Designing a minibinder against a Knr4/Smi1-like protein

The target was a Knr4/Smi1-like domain-containing protein from Niastella, or possibly one domain of it. Its site combined helix, strand and loop residues.

Target sequence: MNFLNESYLKFQFIYPPEYIRIVELGLVNIQPWEILVDDRVKLRYEGLKSRYPERKLIPFAQRRDCDDVACWDLNNEGKLIIIHDYASVGYELVKEYNTFWDWFRDAIDDMVNFINDDIE

Starting 89-residue minibinder: GIEYESRGNEISVTAPLPPANKNIRVNVVITIDEDGNVTARASSSISDATVEVEPLDDELRVRVYVKLDGEVAAKRFRVRLEDGEVEEL

On the target, the site included helical R40, L43, R44, S50 and R51, strand residue Q62, and loop residues R64 to D67 and Y86 to V89. All structures were predicted, and each substitution's effect was inferred from the modelled interface, not measured. Every substitution was made in the binder, and each design was compared with its parent, the best design up to that point.

1. E52I/V72L ranked far lower than the starting design. In strand 5, binder E52 had formed a salt bridge with target R51, hydrogen-bonded to Y86 and rested against L43. In strand 7, binder V72 had lain against target Y86. No reliable complex emerged. Isoleucine could not make glutamate's polar bonds, though leucine may have shared the blame.

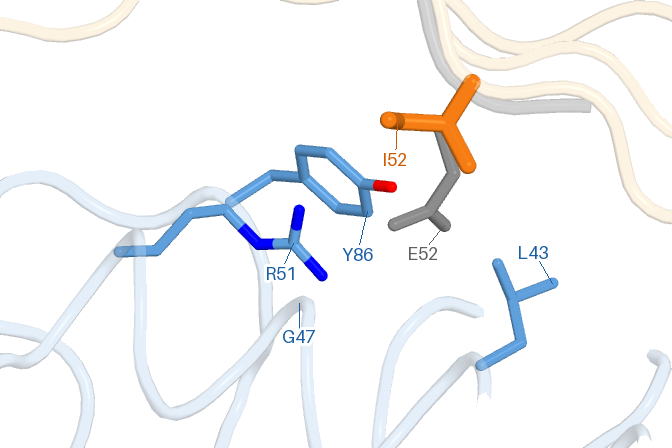
E52I on the parent's pose, with the old side chain gray, the new one orange, and target L43, R51 and Y86 blue. Dashes in these pictures mark polar contacts in a single prediction; only those that persist from model to model count as bonds in the text.

2. Y65S was expected to be a much weaker binder. The tyrosine, in strand 6, had packed against target R51 and Y86, and the variant found no dependable placement. Serine was probably too small to cover those broad side chains.

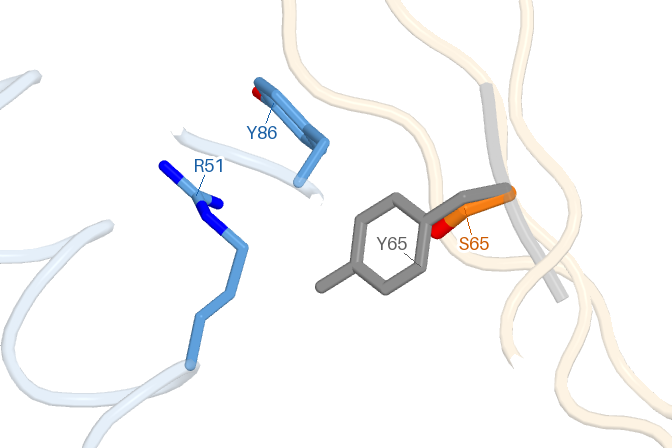
Y65S on the parent's pose, with target R51 and Y86.

3. E52K/E59Y was a far poorer predicted binder, with no settled binding mode. Binder E52 and E59, the latter in strand 6, had paired with target R51 and R64 respectively. Both acids were gone, and lysine plausibly added repulsion near R51.

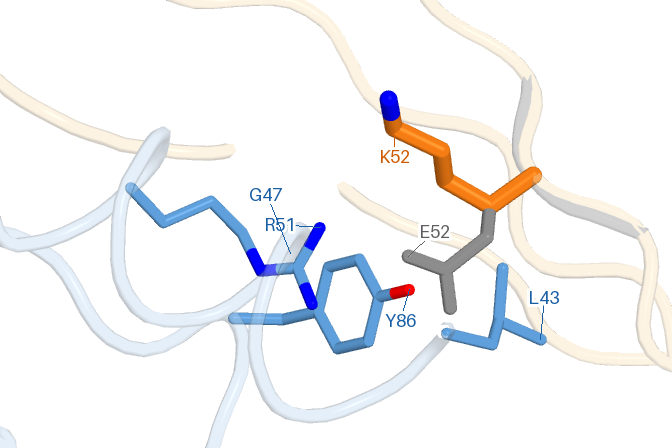
E52K on the parent's pose, with target L43, R51 and Y86.

4. With A74I/R76Y, the design ranked far lower. In strand 7, binder A74 had only grazed target Y86, while R76 had bonded to target D67 and the R64 backbone and leaned on C66. The complex became uncertain, perhaps through the lost salt bridge or crowding by isoleucine.

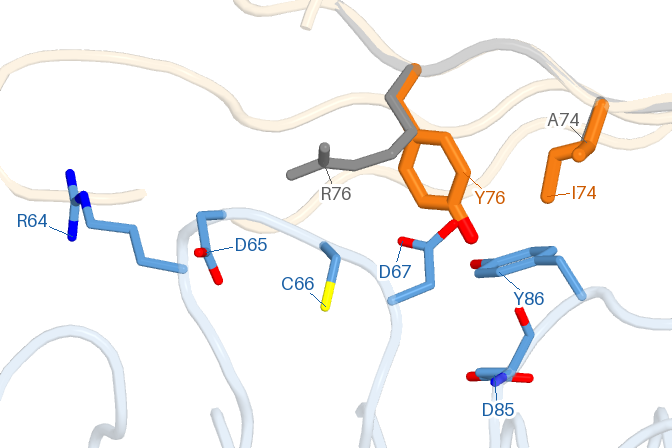
A74I/R76Y on the parent's pose, with target R64, C66, D67 and Y86.

5. L56Q/E59W also gave a much poorer predicted binder, which could not be placed reliably. Binder loop residue L56 had rested on target R40, whose long stem could suit leucine better than polar glutamine. Tryptophan also removed the charge that had paired with target R64, so the cause remained ambiguous.

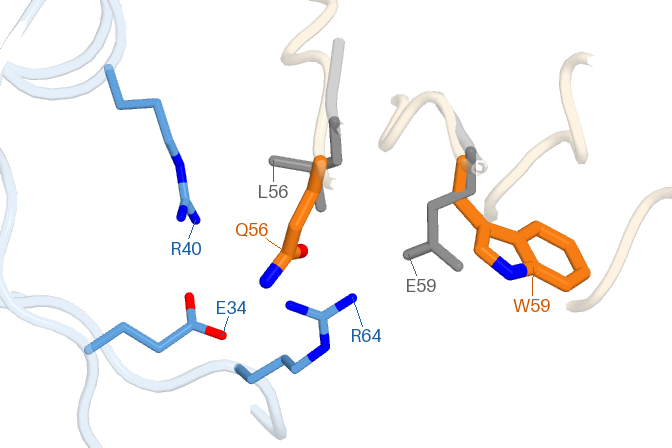
L56Q/E59W on the parent's pose, with target E34, R40 and R64.

6. E71R ranked far lower. Binder E71, in strand 7, had merely brushed target S88, yet the variant had no trustworthy pose. That contact did not explain the result, although added positive charge may have suited this arginine-rich site poorly.

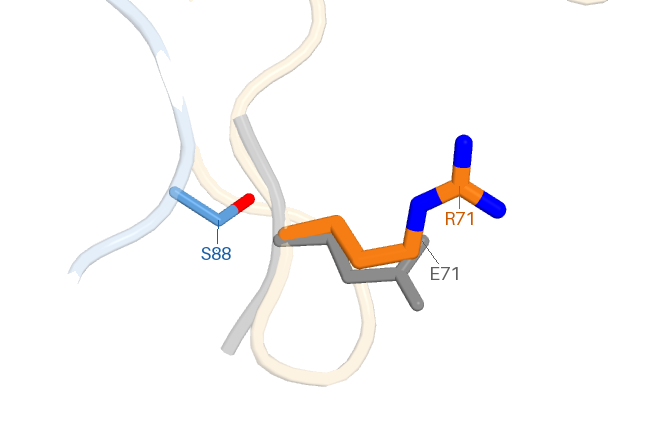
E71R on the parent's pose, with target S88.

7. T50R/R63H was expected to be a much stronger binder. In strand 5, binder T50 had lacked a steady contact, and arginine just reached target S50. In strand 6, binder R63 had formed a salt bridge with target D67 but sat near the like-charged R44. Histidine hydrogen-bonded to D67 and still packed against Y86, plausibly with less repulsion. This design became the parent.

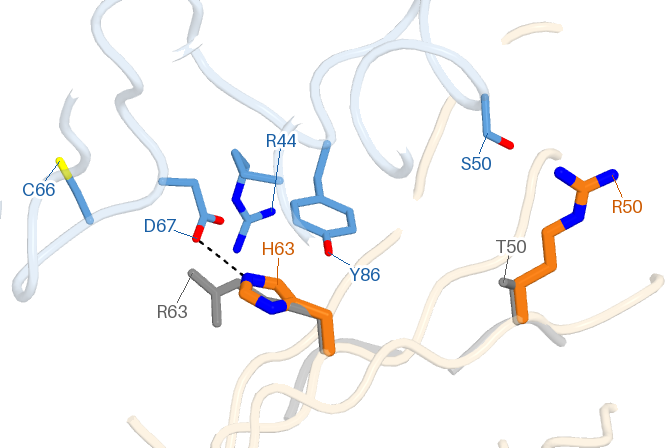
T50R/R63H with target R44, S50, D67 and Y86.

8. E52Y was a far poorer predicted binder. In the new parent, binder E52 had paired with both target R44 and R51. With tyrosine, no convincing complex formed, suggesting that a bulky neutral ring could not replace the acid between those arginines.

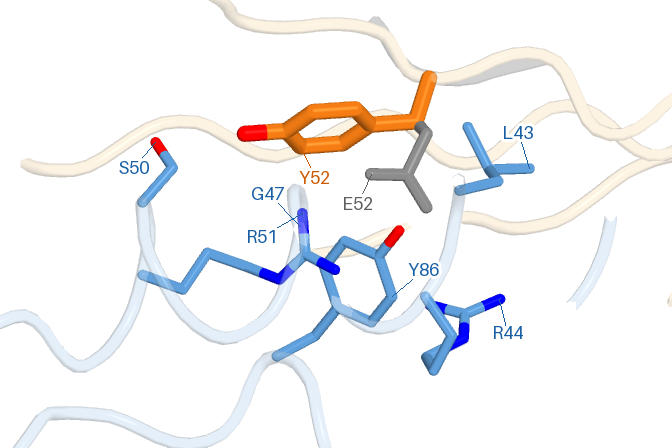
E52Y on the parent's pose, with target L43, R44, R51 and Y86.

9. L56I/V72I ranked far below its parent. Binder L56 had lain against target R40, and V72 against target Y86, A87 and S88. Both replacements stayed hydrophobic, yet the pose became unreliable, and this design alone could not show which was responsible.

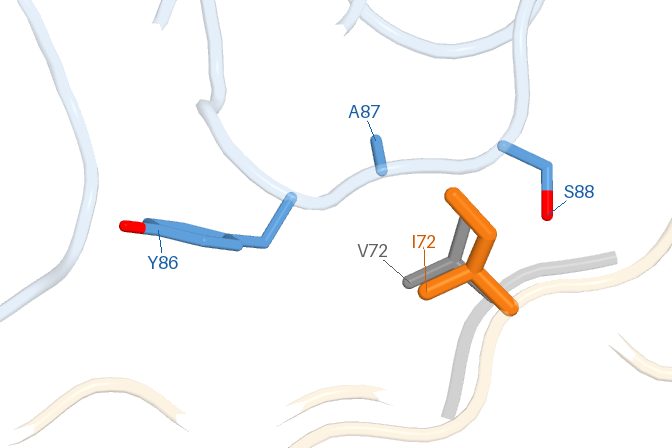
V72I on the parent's pose, with target Y86, A87 and S88.

10. K67Q/A74S was a better predicted binder. In strand 6, binder K67 had held no steady contact, whereas glutamine packed against target R51 and hydrogen-bonded to its backbone. Binder S74 sat against target Y86, which alanine had scarcely reached. Elsewhere, binder E54 gained a salt bridge to target R44, Y65 a hydrogen bond to target R51, and G70 a backbone hydrogen bond to target V89. Removing a positive charge near R51 may have helped, but neither substitution was tested alone. Both were carried forward.

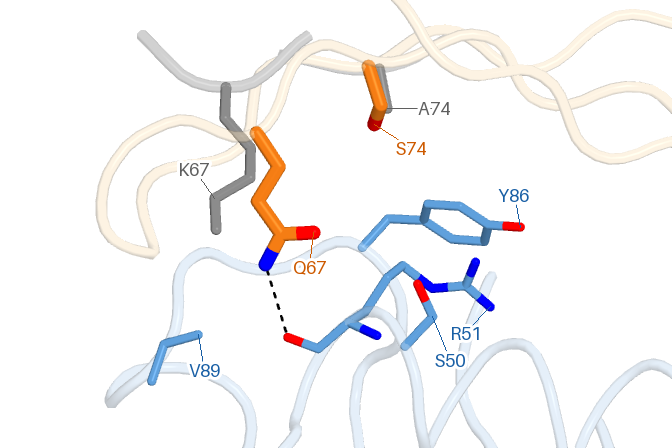
K67Q/A74S with target S50, R51, Y86 and V89.

11. E52D was expected to be a much weaker binder. Aspartate kept the bonds to target R51 and Y86 but lost the contacts with L43 and R44, and binder E54 also lost its link to R44. Charge alone apparently was not enough without glutamate's reach.

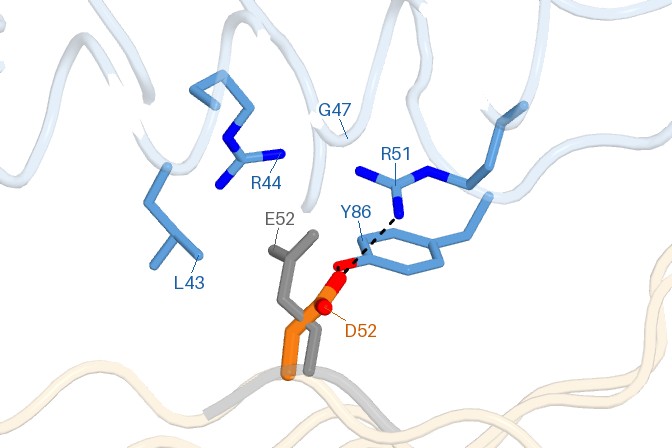
E52D with target L43, R44, R51 and Y86.

12. L56I on its own ranked far lower, leaving no credible pose. Isoleucine's branch near the backbone may have disturbed the binder loop or leucine's fit against target R40. This substitution could therefore have accounted for design 9.

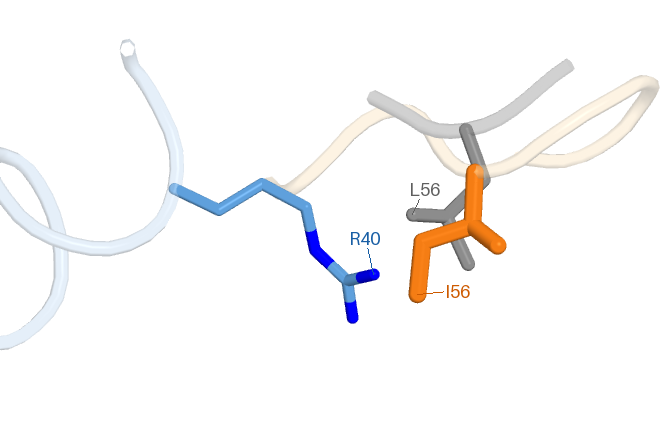
L56I on the parent's pose, with target R40.

13. The reversion H63R was a poorer predicted binder. Arginine traded histidine's hydrogen bond and packing with target D67 for a salt bridge, and stayed against Y86. Binder E54 lost its pairing with target R44, and L56 its contact with target R40. Compact histidine seemed the better fit, which suggested it had contributed to the gain in design 7.

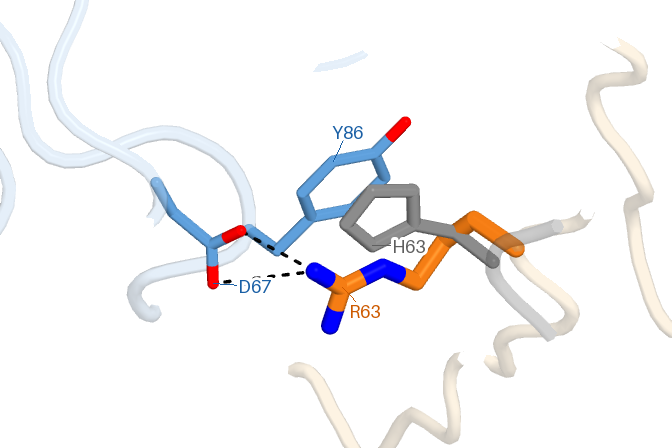
H63R with target D67 and Y86.

14. Q67E/V72S ranked far lower, without a well-defined complex. Glutamate lacked the amide donor with which binder Q67 had probably bonded to the target R51 backbone. Serine offered less nonpolar surface than valine to target Y86, A87 and S88. Either loss could have mattered.

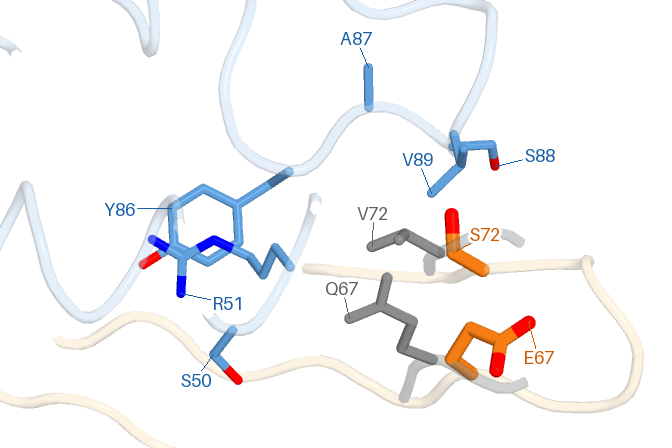
Q67E/V72S on the parent's pose, with target R51, Y86, A87 and S88.

15. V72I by itself was expected to be a stronger binder. Isoleucine kept valine's packing against target Y86, A87 and S88 and the backbone hydrogen bond to S88, and also reached R51. Its extra carbon probably filled spare room. Binder E54 lost its salt bridge to target R44, so that bridge appeared dispensable. This design became the parent.

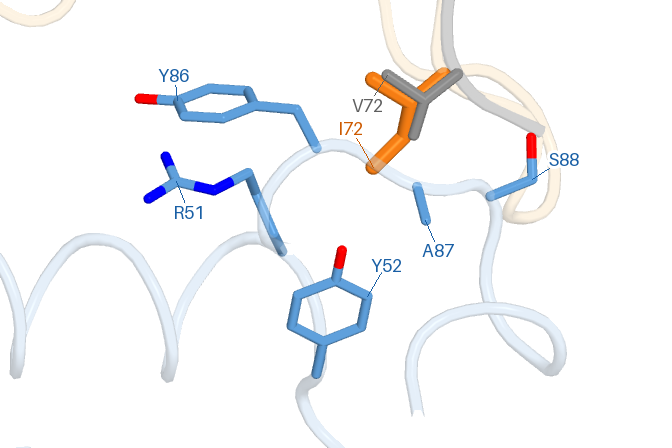
V72I with target R51, Y86, A87 and S88.

16. E54L/E71Y was a far poorer predicted binder and had no dependable pose. In strand 5, binder E54 had formed a salt bridge with target R40 and a hydrogen bond with Q62, neither of which leucine could supply. Binder E71 had hardly met target S88, but given design 6, its replacement may have hurt too.

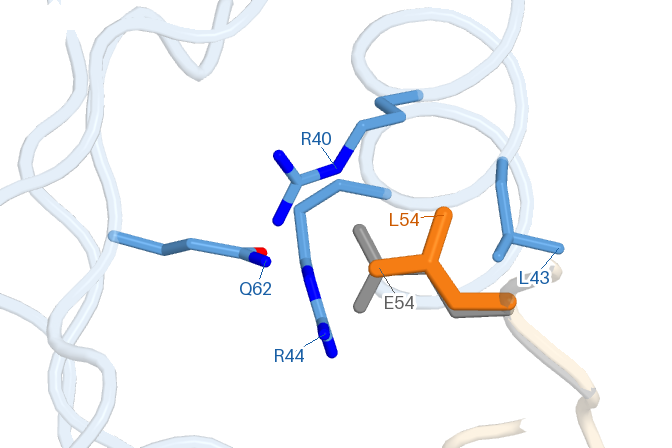
E54L on the parent's pose, with target R40, L43, R44 and Q62.

The best overall was design 15, carrying T50R/R63H/K67Q/V72I/A74S. It ranked far higher than the start, and its interface was predicted with confidence.

Final sequence: GIEYESRGNEISVTAPLPPANKNIRVNVVITIDEDGNVTARASSSISDARVEVEPLDDELRVHVYVQLDGEIASKRFRVRLEDGEVEEL

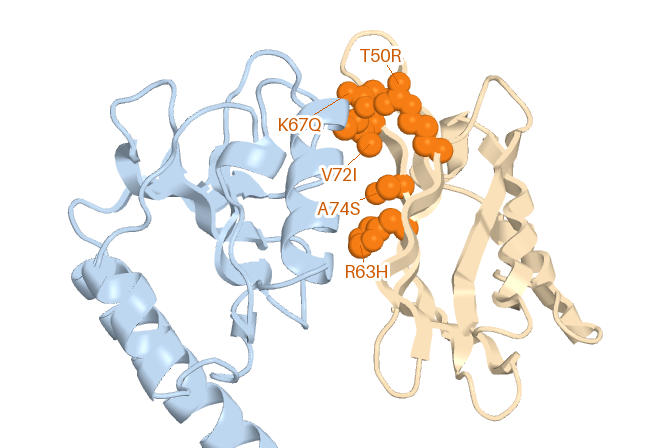
The whole final complex, with the target pale blue, the binder pale orange, and side chains that differ from the start as orange spheres.

Overall, the predictions favored acids facing the target's helical arginines: binder E52, with its full length, for R44 and R51, and E54 for R40. They favored close packing around target R51 and Y86, from aromatic Y65 and hydrophobic I72, and leucine at binder position 56 against target R40. Target D67 was met by binder H63 and R76. Neutral Q67, small S74 and R50, which finally hydrogen-bonded to target S50, belonged to the best design, though their separate contributions stayed unresolved.

The predictions argued against shortening or replacing binder E52, shrinking Y65, putting isoleucine at 56, restoring arginine at 63, or reversing the charge at 71. Replacing binder E54, E59 or R76 also looked risky, although each was changed only alongside another substitution.